Q: The target is a GNAT family acetyltransferase from Gammaproteobacteria: MNIEYRFIDVETDYETCYEFRKDAYFCSFATYQGFETFIEGYKERLLERIHHPDWFYFHLWYGGRIIGQLEFRCFSTLKKTGYLHLIYLAAEYRGMGLAGELERFIAGRLMEKGCQYCLLSVSRSNQRTLIHYAKFGWHYDSPNPKHDTTDFYLRVLSE

The starting binder is an antibody Fv, with heavy (HC) and light (LC) chains: VH: QVQLQQSGAELVKPGASVKLSCKASGYDSPNYRFHWVKQRPGQGLEWIGEILVENGFKNYNQIFEGKATLTVDKSSTTAYLQLSSLTSEDSAVYYCARSLFFTAPLDYWGQGTSVTVSS VL: DIVMTQSPSSLTVTAGEKVTMTCKSSQSLDEEDLDDFRSTWYQQIPGQPPKLLIYWMSKKSSGVPDRFTGSGSGTDFTLTISSVQAEDLAVYYCQNSFGDSTTFGVGTKLELK

Backbone model:
């Protein structure tokens, strides 16, 4: 299955970004409650950051369709550490063995920038996602003091 | 229980090299890192660098590049600090410490190893 | 690199007094997703290795007495000892773990009268 990774075209494809974030939000929290506050300012942040060399915003393309979205970055102040904001596949493309390719792509881009580690925040109640992250080398790090229902997970980047 | 056991005191001549060791009782986290910290008599703490046990990834304080070399033996969970081209400025106590997660609180420290460079 | 500036360099106080010491970073330690991983404090009793006191700005390490508190924001961080005890005689170091290398402040020496 040949996936093409393209930088997000915010002006053309923002509606897709919004809908993917909305579905990802529901997958994480089993509700849309709070989503309007969560998504506030998202388009403006995408436009501001899309060409920044340390921020990565990709759409995954297959058969002329956008099938997923990646959002990740290198921290500016935290030594050699990246952060994974979003790894998303549309529902009909989940469970097809694509997750490993996406994890390798993210790791590769971060390592090119000199990162040795990657961090993410995930709901501690999201057991399916936690099982997925454990499978791809993510390990529990610490609670997230800012968001009391989530924990940080750390991955040591390797090829 | 975490215990970091450092090698014994060293008395060395200027221009020589020395290799210090720090042994942990084991590790159970892929995020386990050894850190090395220098402290001259009556002076503060100076971070030398860190090394990840899992794969040997290392990061140095820029001022110690060329002076310090960090290595680790994963099977024995032992970290090494090699100091080269010794001068009197290298006379200090050298601590090892560990961290288990990013933002790196150094939650356990070794007893320290004294290095004396005598002319 | 981030420079950590501690003040004062030393304090002489009477047992039971409240003590405040500060640490200032040369650039903001705030990071959008990691605000709480900003500063760490260590205690070093003479002749001993350093010991972790406070991490994540305000979280106490195991066994640290309630009289120790950490706080701060942006570039300014504070360690407070609400009622100094004799066993608190030590040098206190702040640490930054952000940036390309870990850096320590030069220390604040606490002495009792």

Where does it sit?

A: On strands bearing Tyr117, Leu119, Asp141 and Phe152, and loops bearing Phe75, Lys79 and Lys146. Binder residues carry HC or LC and are numbered sequentially along each chain; unprefixed residues are the target's. Every structure is predicted, and every effect comes from comparing computed interfaces, not from measurement.

Q: The first step combines HC F101S and LC D100Y. HC Phe101 rests against Asp141, and LC Asp100 grazes Lys79. Do these mutations do anything to binding?

A: Yes, they are predicted to strengthen it, and this becomes the incumbent, the design subsequent steps build on. HC Ser101 hydrogen-bonds to the Asp141 backbone, HC Thr103 gains bonds to Asp141 and Ser142, and LC Tyr100 lies against Lys80. A small hydroxyl may suit that polar strand better than a ring, though either mutation could be responsible.

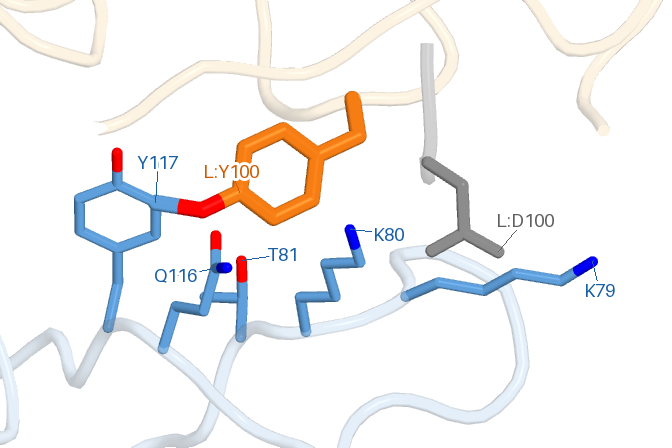
LC D100Y near Lys79, Lys80 and Tyr117, with the old binder overlaid on the new pose, the old side chain gray, the new orange and target residues blue. Each close-up shows one of several predicted models, with close polar atoms joined by dashes; a bond that most other predictions lack is treated as absent in the text.

Q: LC Asp36 pairs with Lys146, LC Phe37 covers Pro145 and Phe152, and LC Tyr100 meets Lys80. Should I prioritize a binder with LC D36L, F37N and Y100L?

A: There is no particular reason to; predicted binding is about the same, so the incumbent stays. In a shifted pose, LC Asn37 has no lasting contact, but LC Leu36 reaches Phe75 and Phe152, and LC Leu100 meets Lys79, Lys80 and Tyr117. These nonpolar contacts may offset the lost ring.

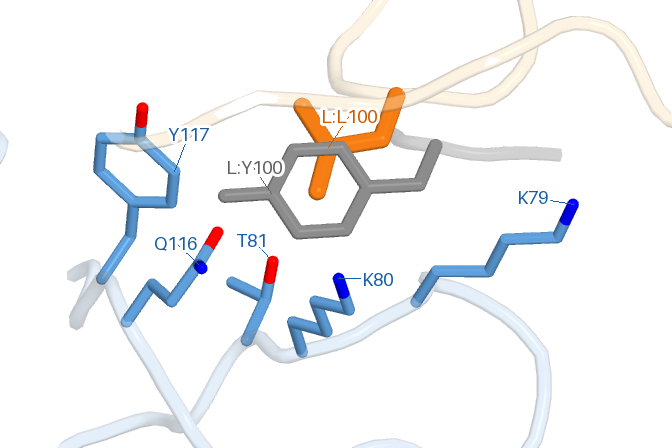
LC Y100L beside Lys79, Lys80 and Tyr117.

Q: LC Phe98 sits against Leu78 and Leu119. If we introduce LC F98K with LC F37S, replacing the ring on Pro145 and Phe152 too, should we expect improvement?

A: No, expect a large decline. LC Ser37 holds nothing steadily, and LC Lys98 only brushes Leu78. A charge probably suits those leucines poorly, though the mutations' effects cannot be separated.

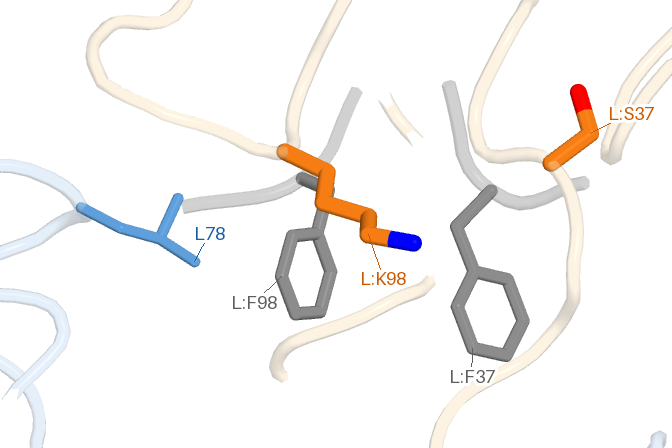
LC F37S and F98K with Leu78, the old binder overlaid on the new pose.

Q: HC Asn59 hydrogen-bonds to Lys80, and LC Leu34 nestles against Phe75 and Phe152. Does HC N59Y with LC L34N favour or disfavour binding?

A: It strongly disfavours predicted binding. HC Tyr59 touches Lys80 without the hydrogen bond, and LC Asn34 merely skims Tyr83, Lys146 and Phe152. Both the missing bond and the lost hydrophobic packing are plausible costs.

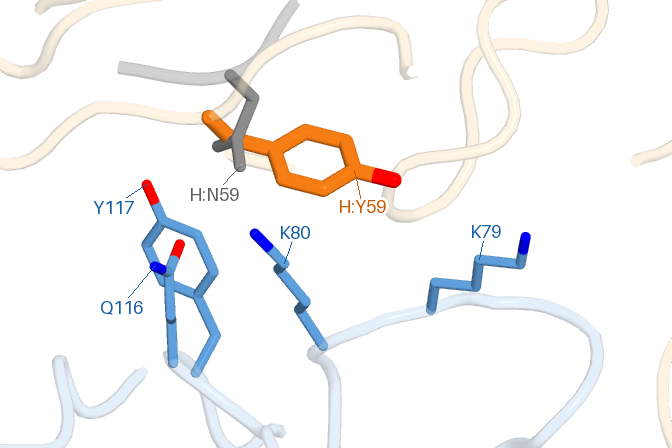
HC N59Y near Lys80, Gln116 and Tyr117.

Q: HC Phe102 lies among Thr81, Tyr117, Leu119 and Leu154, LC Glu32 grazes Lys146, and LC Phe37 still covers Pro145 and Phe152. Is HC F102E with LC E32D and F37E expected to give weaker binding than the incumbent's?

A: Yes, far weaker binding is predicted. No reliable pose emerges, so there are no new contacts to inspect. Putting carboxylates on largely nonpolar surfaces is a likely cause.

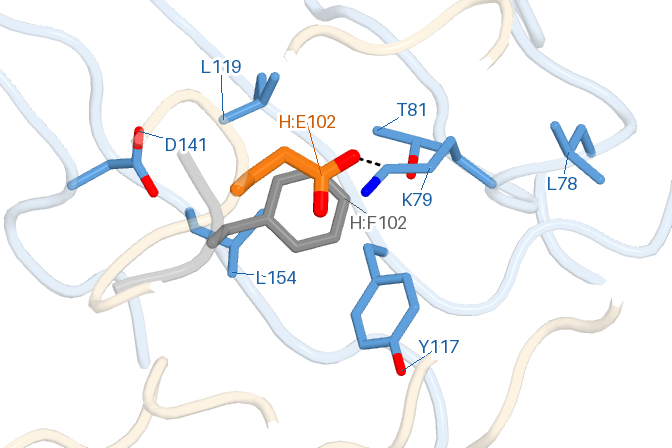
HC F102E with Thr81, Tyr117, Leu119 and Leu154.

Q: HC Ser101 bonds to the Asp141 backbone, LC Leu29 brushes Thr77, and LC Ser101 has no regular partner. Does HC S101D with LC L29E and LC S101D affect binding?

A: Yes, it is predicted to weaken it greatly, and the binder cannot be placed with confidence. Extra negative charge on an already acidic binding surface may be the trouble, but no single mutation can be blamed.

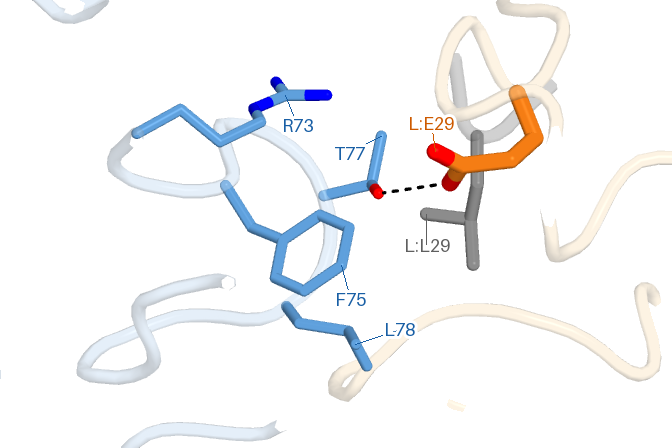
LC L29E near Phe75, Thr77 and Leu78.

Q: LC D36G and Y100F change the aspartate on Pro145 and Lys146 and the tyrosine on Lys80. Should I prioritize this pair?

A: No, deprioritize it; predicted binding falls. LC Phe100 contacts Lys79, Lys80 and Tyr117, but LC Gly36 hardly reaches Pro145. The salt bridge is gone and glycine, unlike the earlier leucine, offers little packing in return, which may explain the decline.

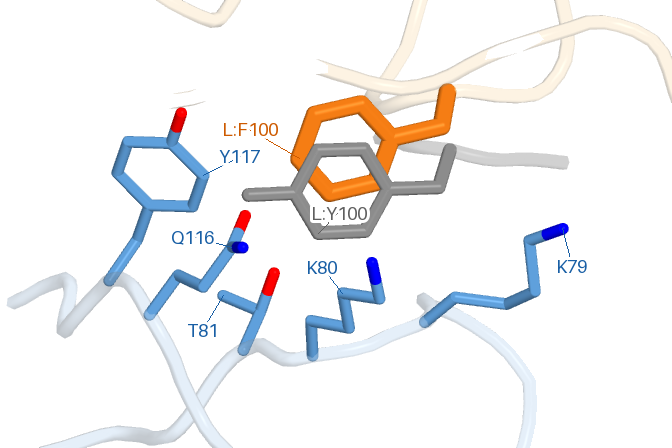
LC Y100F beside Lys79, Lys80 and Tyr117.

Q: LC Asp33 hydrogen-bonds to Asn144 and His147, as HC Ser101 does to Asp141. Should we expect HC S101H with LC D33F to improve the binder?

A: No, expect a steep decline. HC His101 keeps the backbone bond, while LC Phe33 gives up its polar partners for Tyr83, and LC Asp36 loses Pro145 and Lys146. A looser hold on that target loop is a possible reason.

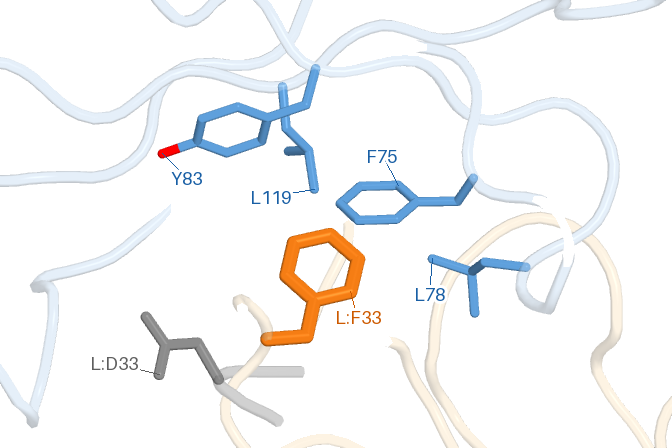
LC D33F near Phe75 and Tyr83, the old binder overlaid on the new pose.

Q: Consider HC S101D with LC E32Q and F37K. The serine bonds to Asp141, the glutamate grazes Lys146, and the phenylalanine covers Pro145 and Phe152. Does this step favour or disfavour binding?

A: It favours predicted binding, and all three mutations enter the incumbent. The pose shifts: LC Gln32 hydrogen-bonds to Arg49, LC Lys37 keeps Pro145, and HC Asp101 bonds to His139, though close to the like-charged Asp141. The new bonds and a less acidic LC loop may outweigh that repulsion. Evidently LC position 37 need not be aromatic.

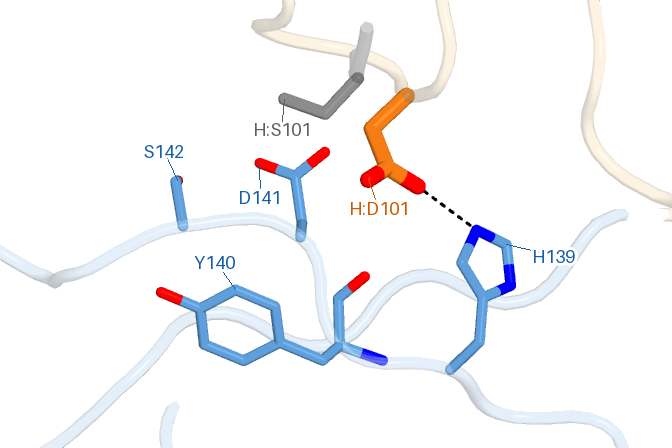
HC S101D beside His139, Asp141 and Ser142.

Q: HC D101S restores the serine beside His139 and Asp141, while LC E31D shortens a glutamate touching Arg73, Phe75 and Lys146. Is this variant expected to bind less well than the incumbent?

A: No, it is predicted to bind better, and it becomes the incumbent. HC Ser101 bonds to both backbone and side chain of Asp141. LC Asp31 retains the Arg73 salt bridge and the backbone bond to Lys146, while LC Gln32 and LC Asp33 gain His85. Relieving the repulsion at Asp141 probably helps, although that mutation is not tested alone.

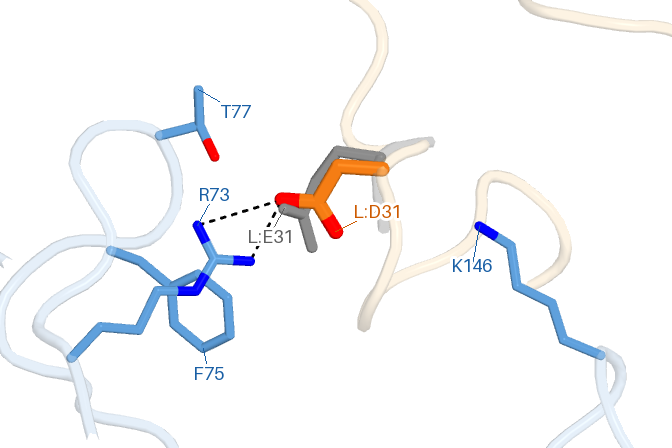
LC E31D with Arg73, Phe75 and Lys146.

Q: HC Phe57 lies across Gln116, Val156 and Leu157. LC Leu34 touches Phe75 and Leu78, with a backbone bond to Lys146. Do HC F57H and LC L34V do anything to binding?

A: Yes, they weaken it in the prediction. HC His57 only skims Gln116, and LC Val34 meets Phe75 and Phe152 but loses Leu78 and Lys146. The original hydrophobic side chains seem to fill these patches better.

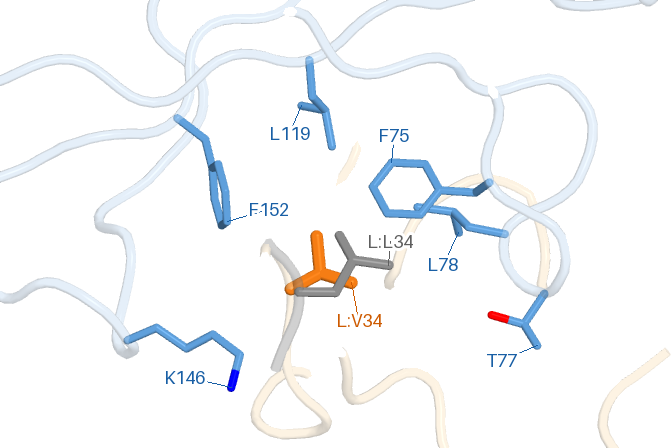
LC L34V among Phe75, Leu78, Lys146 and Phe152.

Q: Should I prioritize HC F57H with HC K58R and LC F98Y? Besides that same ring on Val156, this changes HC Lys58, which brushes Lys80 and Gln116, and LC Phe98, on Leu78 and Leu119.

A: No, deprioritize it; computed binding falls. HC His57 keeps only Val156, HC Arg58 finds no stable partner, and LC Tyr98 loses Leu119. Reduced nonpolar contact is the likely cost. Both steps containing HC F57H decline, which is suggestive but does not isolate it.

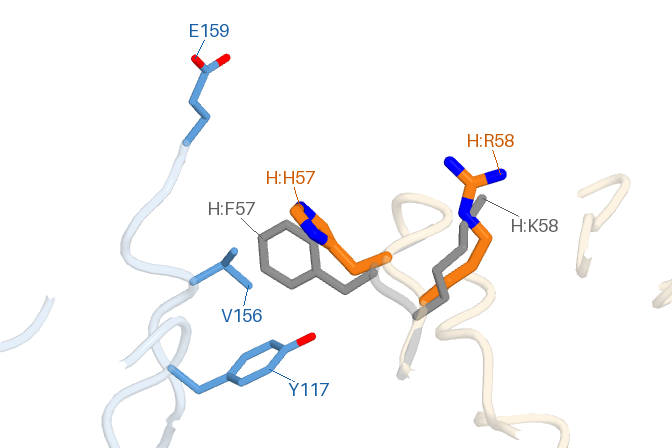
HC F57H and K58R with Tyr117, Val156 and Glu159, the old binder overlaid on the new pose.

Q: HC Asn31 lightly touches His139 and nearby residues, HC Thr103 bonds to Asp141 and Ser142, and LC Asp30 forms a salt bridge with Lys146. If we introduce HC N31Y, HC T103G and LC D30Y, should we expect improvement?

A: No, expect a sharp decline. HC Tyr31 settles on His139, but HC Gly103 makes no lasting contact and LC Tyr30 just grazes Thr77 and Lys146. The added rings apparently cannot repay the lost polar interactions.

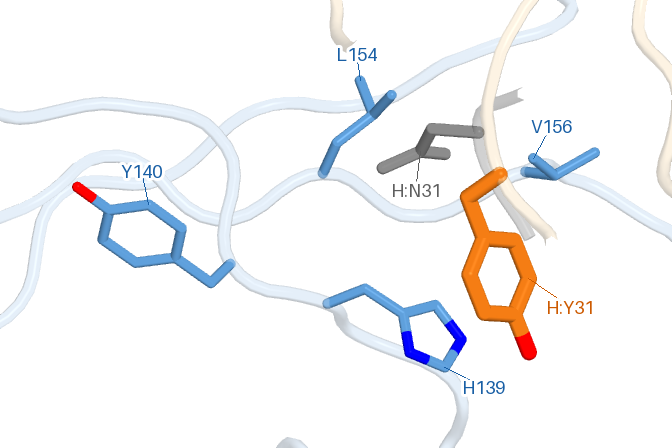
HC N31Y near His139, Tyr140, Leu154 and Val156.

Q: HC L52S replaces a leucine resting on Val156, and LC D30P the aspartate paired with Lys146. Does the combination favour or disfavour binding?

A: It heavily disfavours modelled binding. Neither new residue engages the target steadily, and the pose moves. Proline may distort the loop, and losing the Lys146 salt bridge again accompanies a large drop, though the lost leucine could matter too.

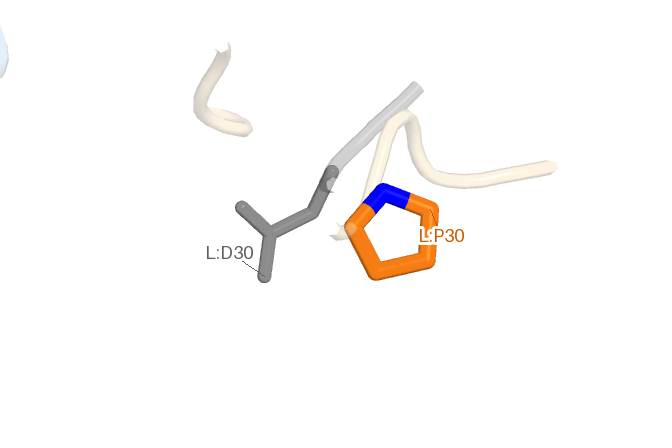
LC D30P, the old binder overlaid on the new pose, with no target residue near enough to draw.

Q: Which design is best overall?

A: The incumbent carrying HC F101S and LC E31D, E32Q, F37K and D100Y. Its modelled interface is confident, and it is predicted to bind far better than the start: VH: QVQLQQSGAELVKPGASVKLSCKASGYDSPNYRFHWVKQRPGQGLEWIGEILVENGFKNYNQIFEGKATLTVDKSSTTAYLQLSSLTSEDSAVYYCARSLSFTAPLDYWGQGTSVTVSS VL: DIVMTQSPSSLTVTAGEKVTMTCKSSQSLDDQDLDDKRSTWYQQIPGQPPKLLIYWMSKKSSGVPDRFTGSGSGTDFTLTISSVQAEDLAVYYCQNSFGYSTTFGVGTKLELK

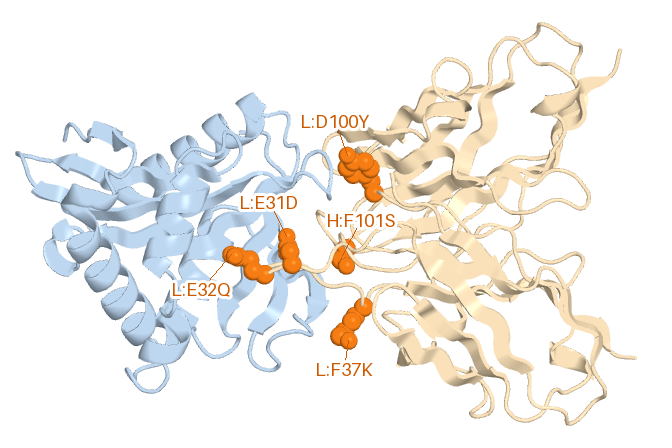
The whole final complex, with the target pale blue, the binder pale orange and side chains that differ from the start as orange spheres.

Q: What does this target want from a binder?

A: The predictions favour hydrophobic anchors alongside well-matched polar contacts. HC Phe102 and LC Phe98 cover the patch around Leu78 and Leu119, HC Leu52 and HC Phe57 cover Val156, and LC Leu34 meets Phe75. Small hydroxyl side chains at HC 101 and 103 suit Asp141 and Ser142. Aspartates at LC 30, 31 and 33 pair with Lys146 or Arg73, and LC Gln32 bonds to Arg49 and His85. Lys80 takes a hydrogen bond from HC Asn59 and packing from LC Tyr100, while LC 37 can accept lysine against Pro145.

They disfavour designs that make the anchors polar or charged, strip the partners of Asp141 and Lys146 without compensation, or add several acids at once. Because the mutations always come in groups, each single-position preference remains an inference.